Our target is a DUF1007 family protein, possibly a single domain of it. Its modelled binding site brings together helices, strands and loops, with aromatic side chains lying among charged ones.

Here is the target sequence: MFNRFVLKSSYWRRVLVVALVTLSTNANAHPHSWIGNQLTVNGKGTLVDSISMEWVFDPFTSAYALDGDFSVFDSEETAHKEAVRLMSNLLNTHYFTYLYVDGEPLKFRLPEVYTLTKRGRRMVLNFTLPLSRAIDVSTQELDVQVYDNTYFIDISWKDPSTVTLSPDVSGKCRTTLETPSPSQEILDYANSLGIDEQGDDDLGAHFSQKVSIHCE

And here is the nanobody we started from: DVQLVESGGGLVQPGGSLRLSCAASGFGVVIPTQGWFRQAPGKEREFIGAINVGSGSTFYAVSEKGRFTISRDNSKNTLYLQMNSLRPEDTAVYYCAALAPSLETGFPSDYWGQGTLVTVSS

Predicted starting complex, target first:
């Protein structure tokens, strides 16, 4: 007999505003918030040492995160203050970012380069994650996934053009983007969850795309 | 095809009330979130409020608190914005918006109506 799942860690979602919240649990589908992602893999030659991302938040998540007050972007100081708050809150989920080298987890260091801007009614977050060590992608495979494990938030690359290598990376290196094909059972399960329900722990992994970097 | 159509705009006296409607069609899936934005002449489009379609939970911009109410009639698949105590500075084009997966790509997209003009003037 399963007890009803309670939404966990609502604190990590406060800045992202993924819950236009009610006590009602019916008729909503996951995800409830969307982030469009662009990824740049940085390095020199075959050595990769950081990744940079641009996250474009949906207009409703953006409005909720800012309490509807987009005037924070009227000055660099107030925009930076909001960027600091957002980056601090995202630390609790490690920026939803998972890195692997030949299948083994790789850590990254605290991001020190970031900005928050707006594009129309959307928040736009740009930030750089320094890898804990440089990776020689001529001899190892670097994999990047960015996803919310609960699938409350969808973070996705629209197509392969949203994934690039910085200019100093060798022209022999390539990226690939894998998009999952979740089963109809998984799709039906995600569609059955209400806004205040948490999916099973690995739900988000079924929808996660994967970027791989390798050289010829 | 996906469509959001606003109606109910027009001329209203200061202190008056007006109810805007937004009919949604062609989405093919449950729309998780709908809401209202407005754009006054010479200004950027600003957020008014949103509703979670399934739960009925609402969220409003701080500046609009207390005068505007968002509701939905499930039998008509129609979103409403009730505006009370209208002021000349409420003069704007009012837009309905929705966030839903694209029917063509499945990628999350925002959809916008064409807008309805509200003029608050003596």

Numbering runs sequentially along each chain and follows no antibody scheme. Every structure and effect here was computed, so each verdict came from a prediction and none from an experiment.

At the outset, the binder's Thr33, Phe37, Ala50 and Leu99 gathered around target Phe60, and its Glu44 formed salt bridges with target Lys118 and Arg121. Each step made substitutions in the best binder so far, which I'll call the incumbent.

The first step combined Phe59Met in CDR2 with Ala97Arg and Asp110Pro in CDR3, and the predicted effect was strongly negative. Phe59 had rested against target Tyr64 and Asp67, Ala97 had grazed target Phe60, and Asp110 had paired with target Arg122. Proline cannot form that salt bridge, but the variant could not be placed reliably, so the cause stayed open.

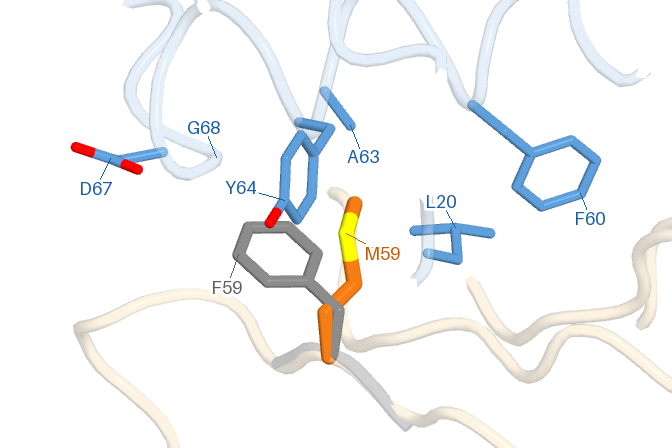
Phe59Met overlaid on the earlier pose near target Tyr64 and Asp67, with the old side chain gray, the new one orange and target residues blue. In every panel, a dashed line is a polar contact in that particular model; the text counts only contacts that most of the models share.

Next came Phe59Ile with Phe107Leu and Asp110Lys in CDR3, also strongly negative in the prediction. No dependable pose emerged. Phe107 had touched target Lys158, and lysine at 110 would face target Arg122 with a like charge, a plausible but unisolated penalty.

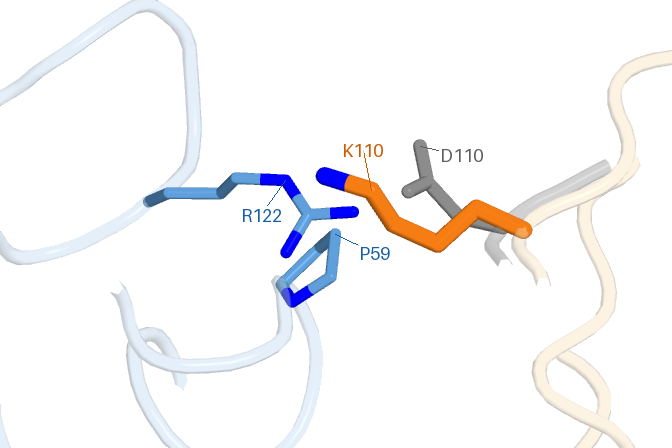
Asp110Lys overlaid on the earlier pose beside target Pro59 and Arg122.

Pro108Gly, alone in CDR3, had a positive predicted effect and gave us a new incumbent. Proline had leaned on target Trp34, whereas glycine hardly reached it, and the binder shifted. Perhaps a more flexible loop was worth more than that contact.

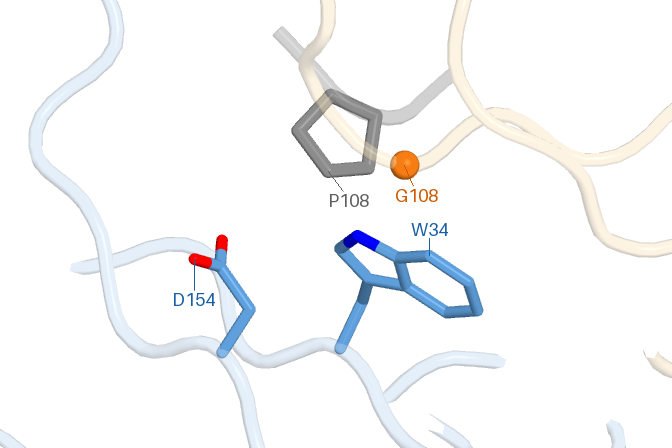
Pro108Gly with target Trp34 and Asp154.

On that background, Ala50Leu and Phe59Tyr in CDR2, with Ala98Leu in CDR3, had a large negative predicted effect. Position 50 still met target Phe60, and 98 still only brushed it. Tyr59 stayed on target Tyr64 and hydrogen-bonded to target Asp67, but binder Val62 lost its contact with that aspartate. The extra bulk may have disturbed a close fit.

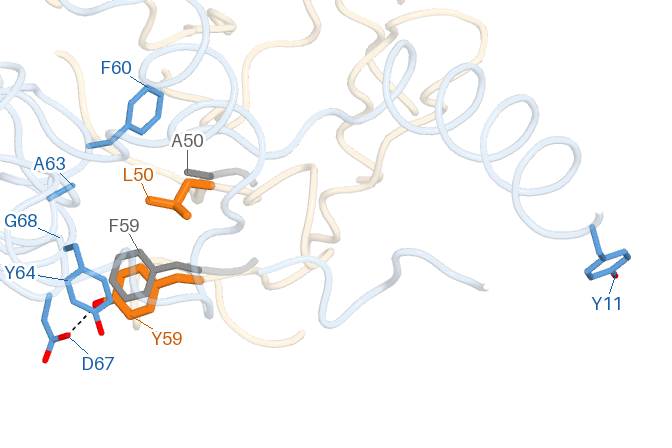
Phe59Tyr and Ala50Leu near target Phe60, Tyr64 and Asp67.

For Pro32Gly in CDR1 with Leu99Phe and Asp110Gly in CDR3, the prediction was sharply negative. Pro32 had touched target Trp34, and Leu99 had nestled among target Trp34, Asp58 and Phe60. Both were altered as the acid facing target Arg122 disappeared, and without a trustworthy pose I cannot divide the blame.

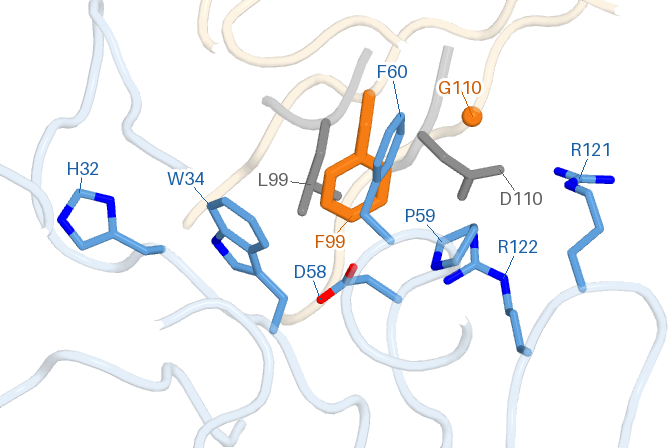
Leu99Phe and Asp110Gly with target Trp34, Asp58, Phe60 and Arg122.

Gly35Trp, in CDR1, had a strongly negative predicted effect by itself. Glycine had sat just within reach of target Phe60, and the variant found no convincing placement. There was probably no room for an indole ring.

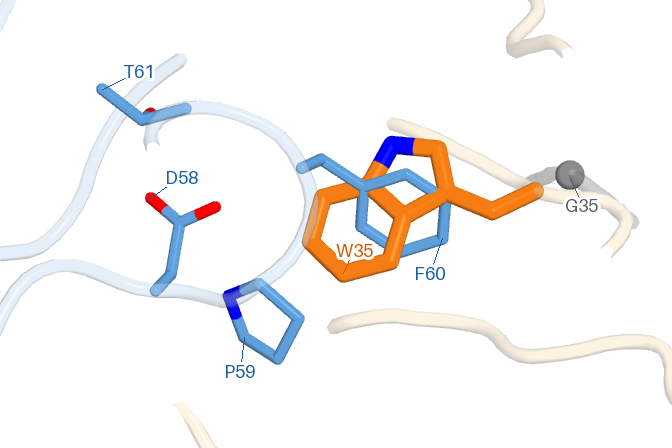
Gly35Trp overlaid on the earlier pose near target Pro59 and Phe60.

Gly35Glu followed, and its computed effect was also heavily negative, again with an uncertain pose. Glutamate would bring both volume and charge toward target Phe60. Two such different failures suggested that this position needed to stay small.

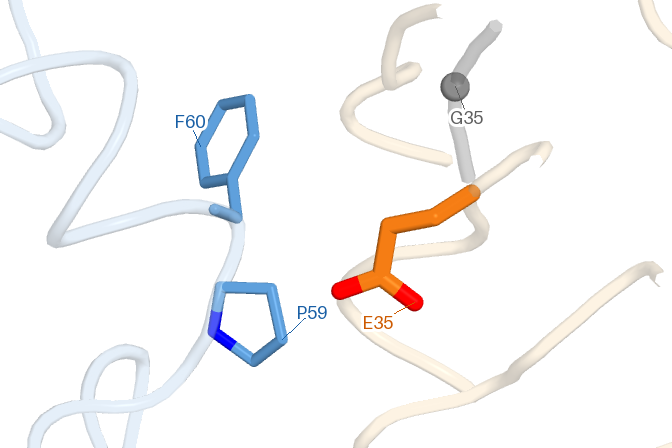
Gly35Glu beside target Pro59 and Phe60.

Then came Gln34Tyr, Ser55Gln and Ala97Trp, one in each CDR, with a strongly negative predicted effect. In the incumbent, Gln34 skimmed target Phe60, Ala97 pressed against it, and Ser55 lightly touched target Asn28 and Ile195. Tryptophan may have crowded the phenylalanine, though no reliable complex was available to show it.

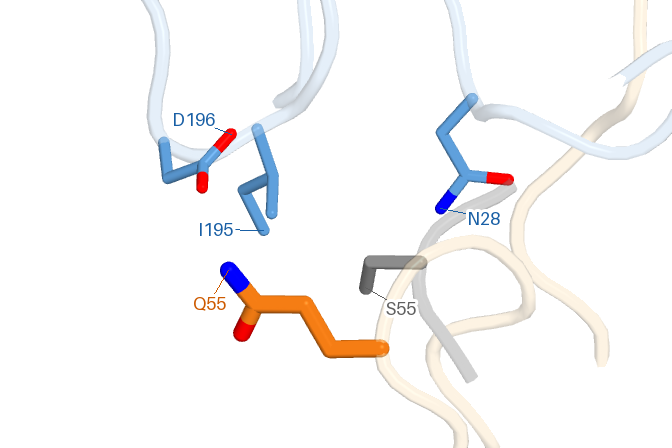
Ser55Gln near target Asn28, Ile195 and Asp196.

With Phe59Lys alone, the predicted effect was strongly negative. Lysine kept contact with target Tyr64 and Asp67 and even formed a salt bridge to the latter. The pose shifted, bringing binder Phe47 onto target Gly68 and binder Ala50 onto target Tyr64. Those gains don't explain the result; possibly the flat ring had simply fitted better.

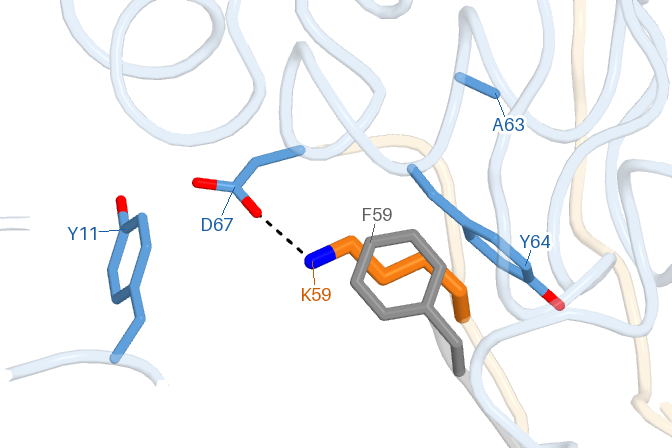
Phe59Lys with target Tyr64 and Asp67.

Val30His in CDR1, together with Ser55Glu and Phe59Val, gave a negative prediction. Position 30 moved from target Ala27 to Asn28, Glu55 found no steady partner, and Val59 still reached target Tyr64 and Asp67. Binder Phe47 and Asn52 gained contacts while Val62 and Trp112 lost theirs, leaving no single culprit.

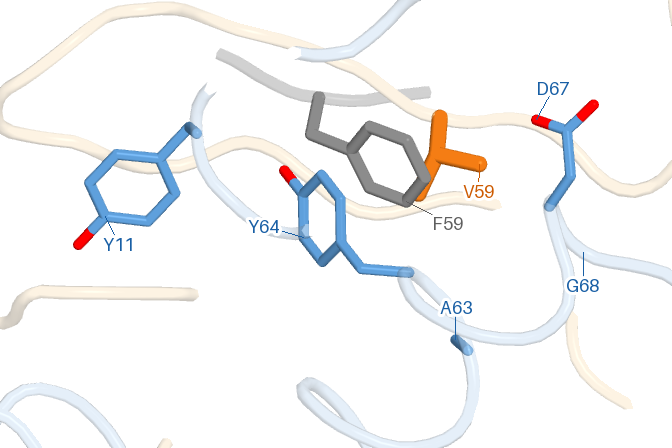
Phe59Val among target Ala63, Tyr64, Asp67 and Gly68.

The predicted effect of Phe59Asp was large and negative. Aspartate still touched target Tyr64 and paired with target Arg14, but it lost target Asp67, perhaps because the two acids repelled each other.

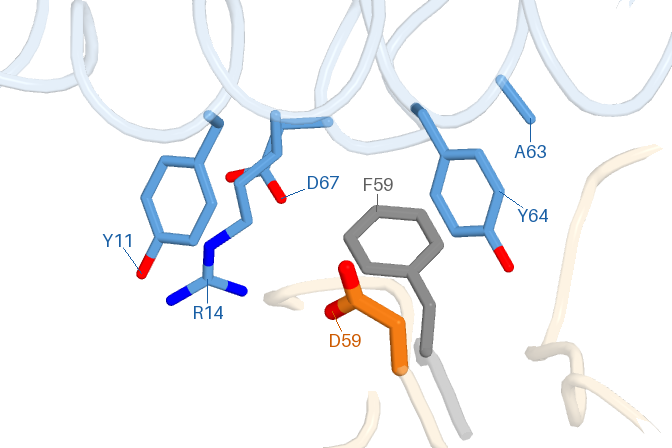
Phe59Asp with target Arg14, Tyr64 and Asp67.

Phe59Met, now on its own, was strongly negative in the prediction too. Methionine retained target Tyr64 and gave up Asp67. Apparently a flexible hydrophobic chain could not stand in for the rigid ring.

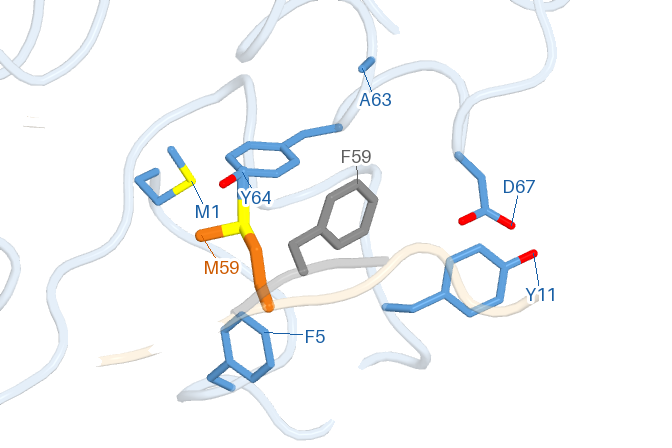
Phe59Met near target Ala63, Tyr64 and Asp67.

The next step joined Pro32Val in CDR1 to Pro101Arg and Phe107Arg in CDR3. Its predicted effect was positive, and all three entered the incumbent alongside Gly108. Both prolines had rested on target Trp34. In the shifted pose, Val32 kept that contact and added target His32. Arg101 lay against target Pro31 and Trp34, hydrogen-bonding to Asn191 and the backbones of His30 and Ala190.

Position 107 left target Ser156 and Lys158 for a salt bridge with target Asp154 and a hydrogen bond to the backbone of target Phe207. Binder Leu103 and Gly106 also gained contacts, with target Asn191 and Tyr151 respectively. Arginine's long reach and multiple hydrogen-bond donors plausibly suited this polar edge, but the credit belongs to the trio.

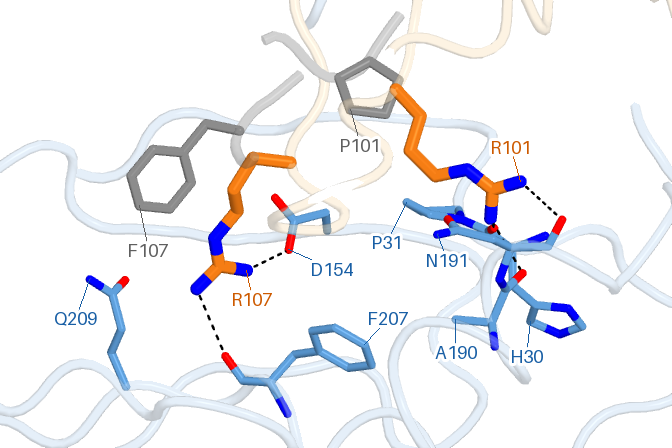
Phe107Arg and Pro101Arg near target His30, Asp154, Asn191 and Phe207, with the old binder overlaid on the new pose.

Thr33Ile, in CDR1, was predicted to be neutral and was not kept. Either side chain sat against target Phe60, so the hydroxyl seemed dispensable. Elsewhere, binder Leu103 lost its packing against target Asn191.

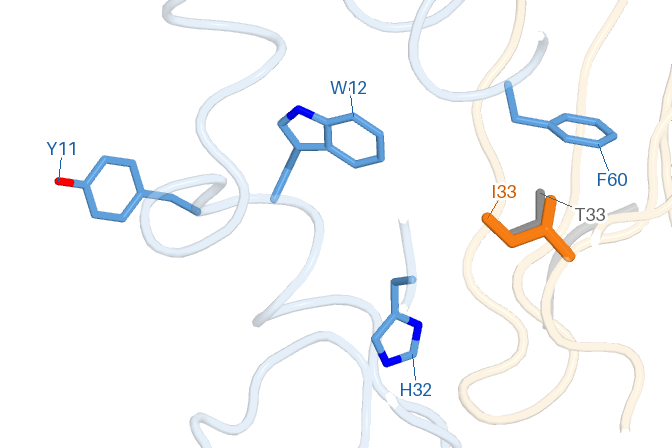
Thr33Ile with target His32 and Phe60.

Asn52Tyr, in CDR2, left the prediction essentially unchanged, and the incumbent stayed. The ring touched target Ile195 just as asparagine had, finding no new partner, while binder Leu103 again eased away from target Asn191.

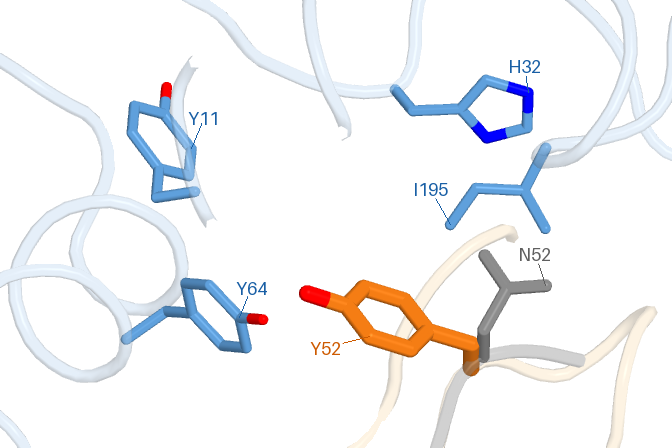
Asn52Tyr near target Tyr64 and Ile195.

Val32His, with Arg101Thr and Leu103Asn in CDR3, had a neutral predicted effect and was not carried forward. The new histidine and threonine both left target Trp34 but hydrogen-bonded to the backbone of target Pro31, and Asn103 bonded to target Asn191. Binder Arg107 added a bond to target Tyr151. These may have compensated for the lost Arg101 network.

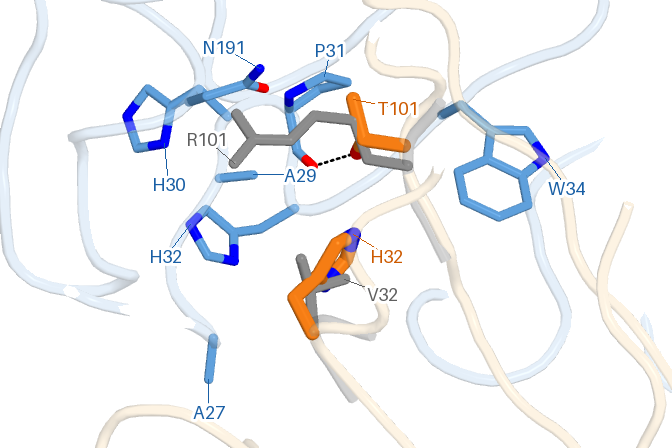
Arg101Thr and Val32His with target Pro31, His32, Trp34 and Asn191.

For Gln34Met in CDR1 with Arg107Tyr and Gly108Val in CDR3, the predicted effect was negative. Met34 still only grazed target Phe60, and Val108 settled on target Trp34. Tyr107 lay along target Ser156, Trp157 and Lys158, giving up the bridge to Asp154. The pose moved, and binder Gly106 lost its bond to target Tyr151. New packing seemingly failed to repay the lost polar contacts.

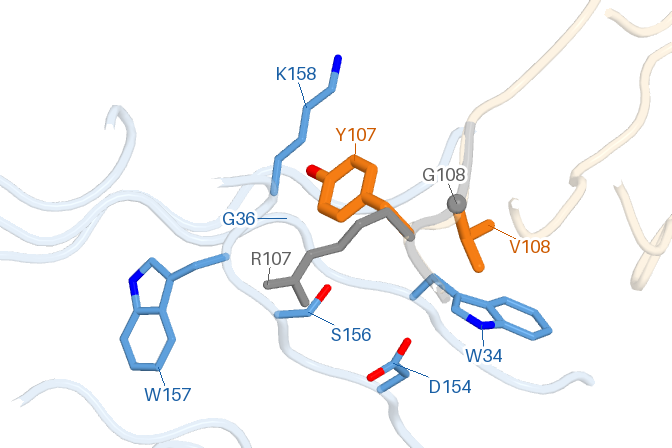
Arg107Tyr and Gly108Val near target Trp34, Asp154 and Trp157, with the old binder overlaid on the new pose.

So the best design carried Pro32Val, Pro101Arg, Phe107Arg and Pro108Gly. Relative to the start, their predicted effect was strongly positive, and the interface was modelled with confidence.

Here is its sequence: DVQLVESGGGLVQPGGSLRLSCAASGFGVVIVTQGWFRQAPGKEREFIGAINVGSGSTFYAVSEKGRFTISRDNSKNTLYLQMNSLRPEDTAVYYCAALARSLETGRGSDYWGQGTLVTVSS

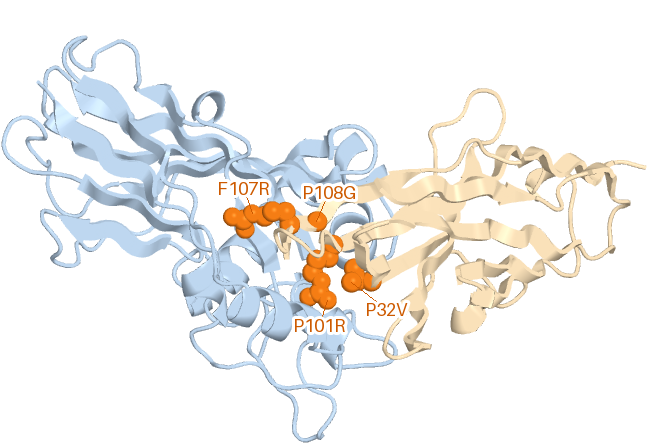
The whole final complex, with the target pale blue, the binder pale orange and the substituted side chains as orange spheres.

What, then, did this target want? The predictions favored a snug, largely hydrophobic cradle for target Phe60, built from binder Thr33, Phe37, Phe47, Ala50, Ala97 and Leu99, with glycine at 35. They favored phenylalanine at binder position 59, against target Tyr64. Binder Glu44 and Asp110 stayed paired with the target's basic residues, although neither was tested alone.

In CDR3, they favored glycine at 108 and, on evidence from combined substitutions, arginine at 107 facing target Asp154 and a hydrogen-bonding side chain at 101. Binder positions 33 and 52 each tolerated a larger residue. The things to avoid, by these predictions, were bulk or charge at 35, replacing Phe59 even for a new salt bridge, and probably crowding target Phe60 or removing the binder's acid at 110.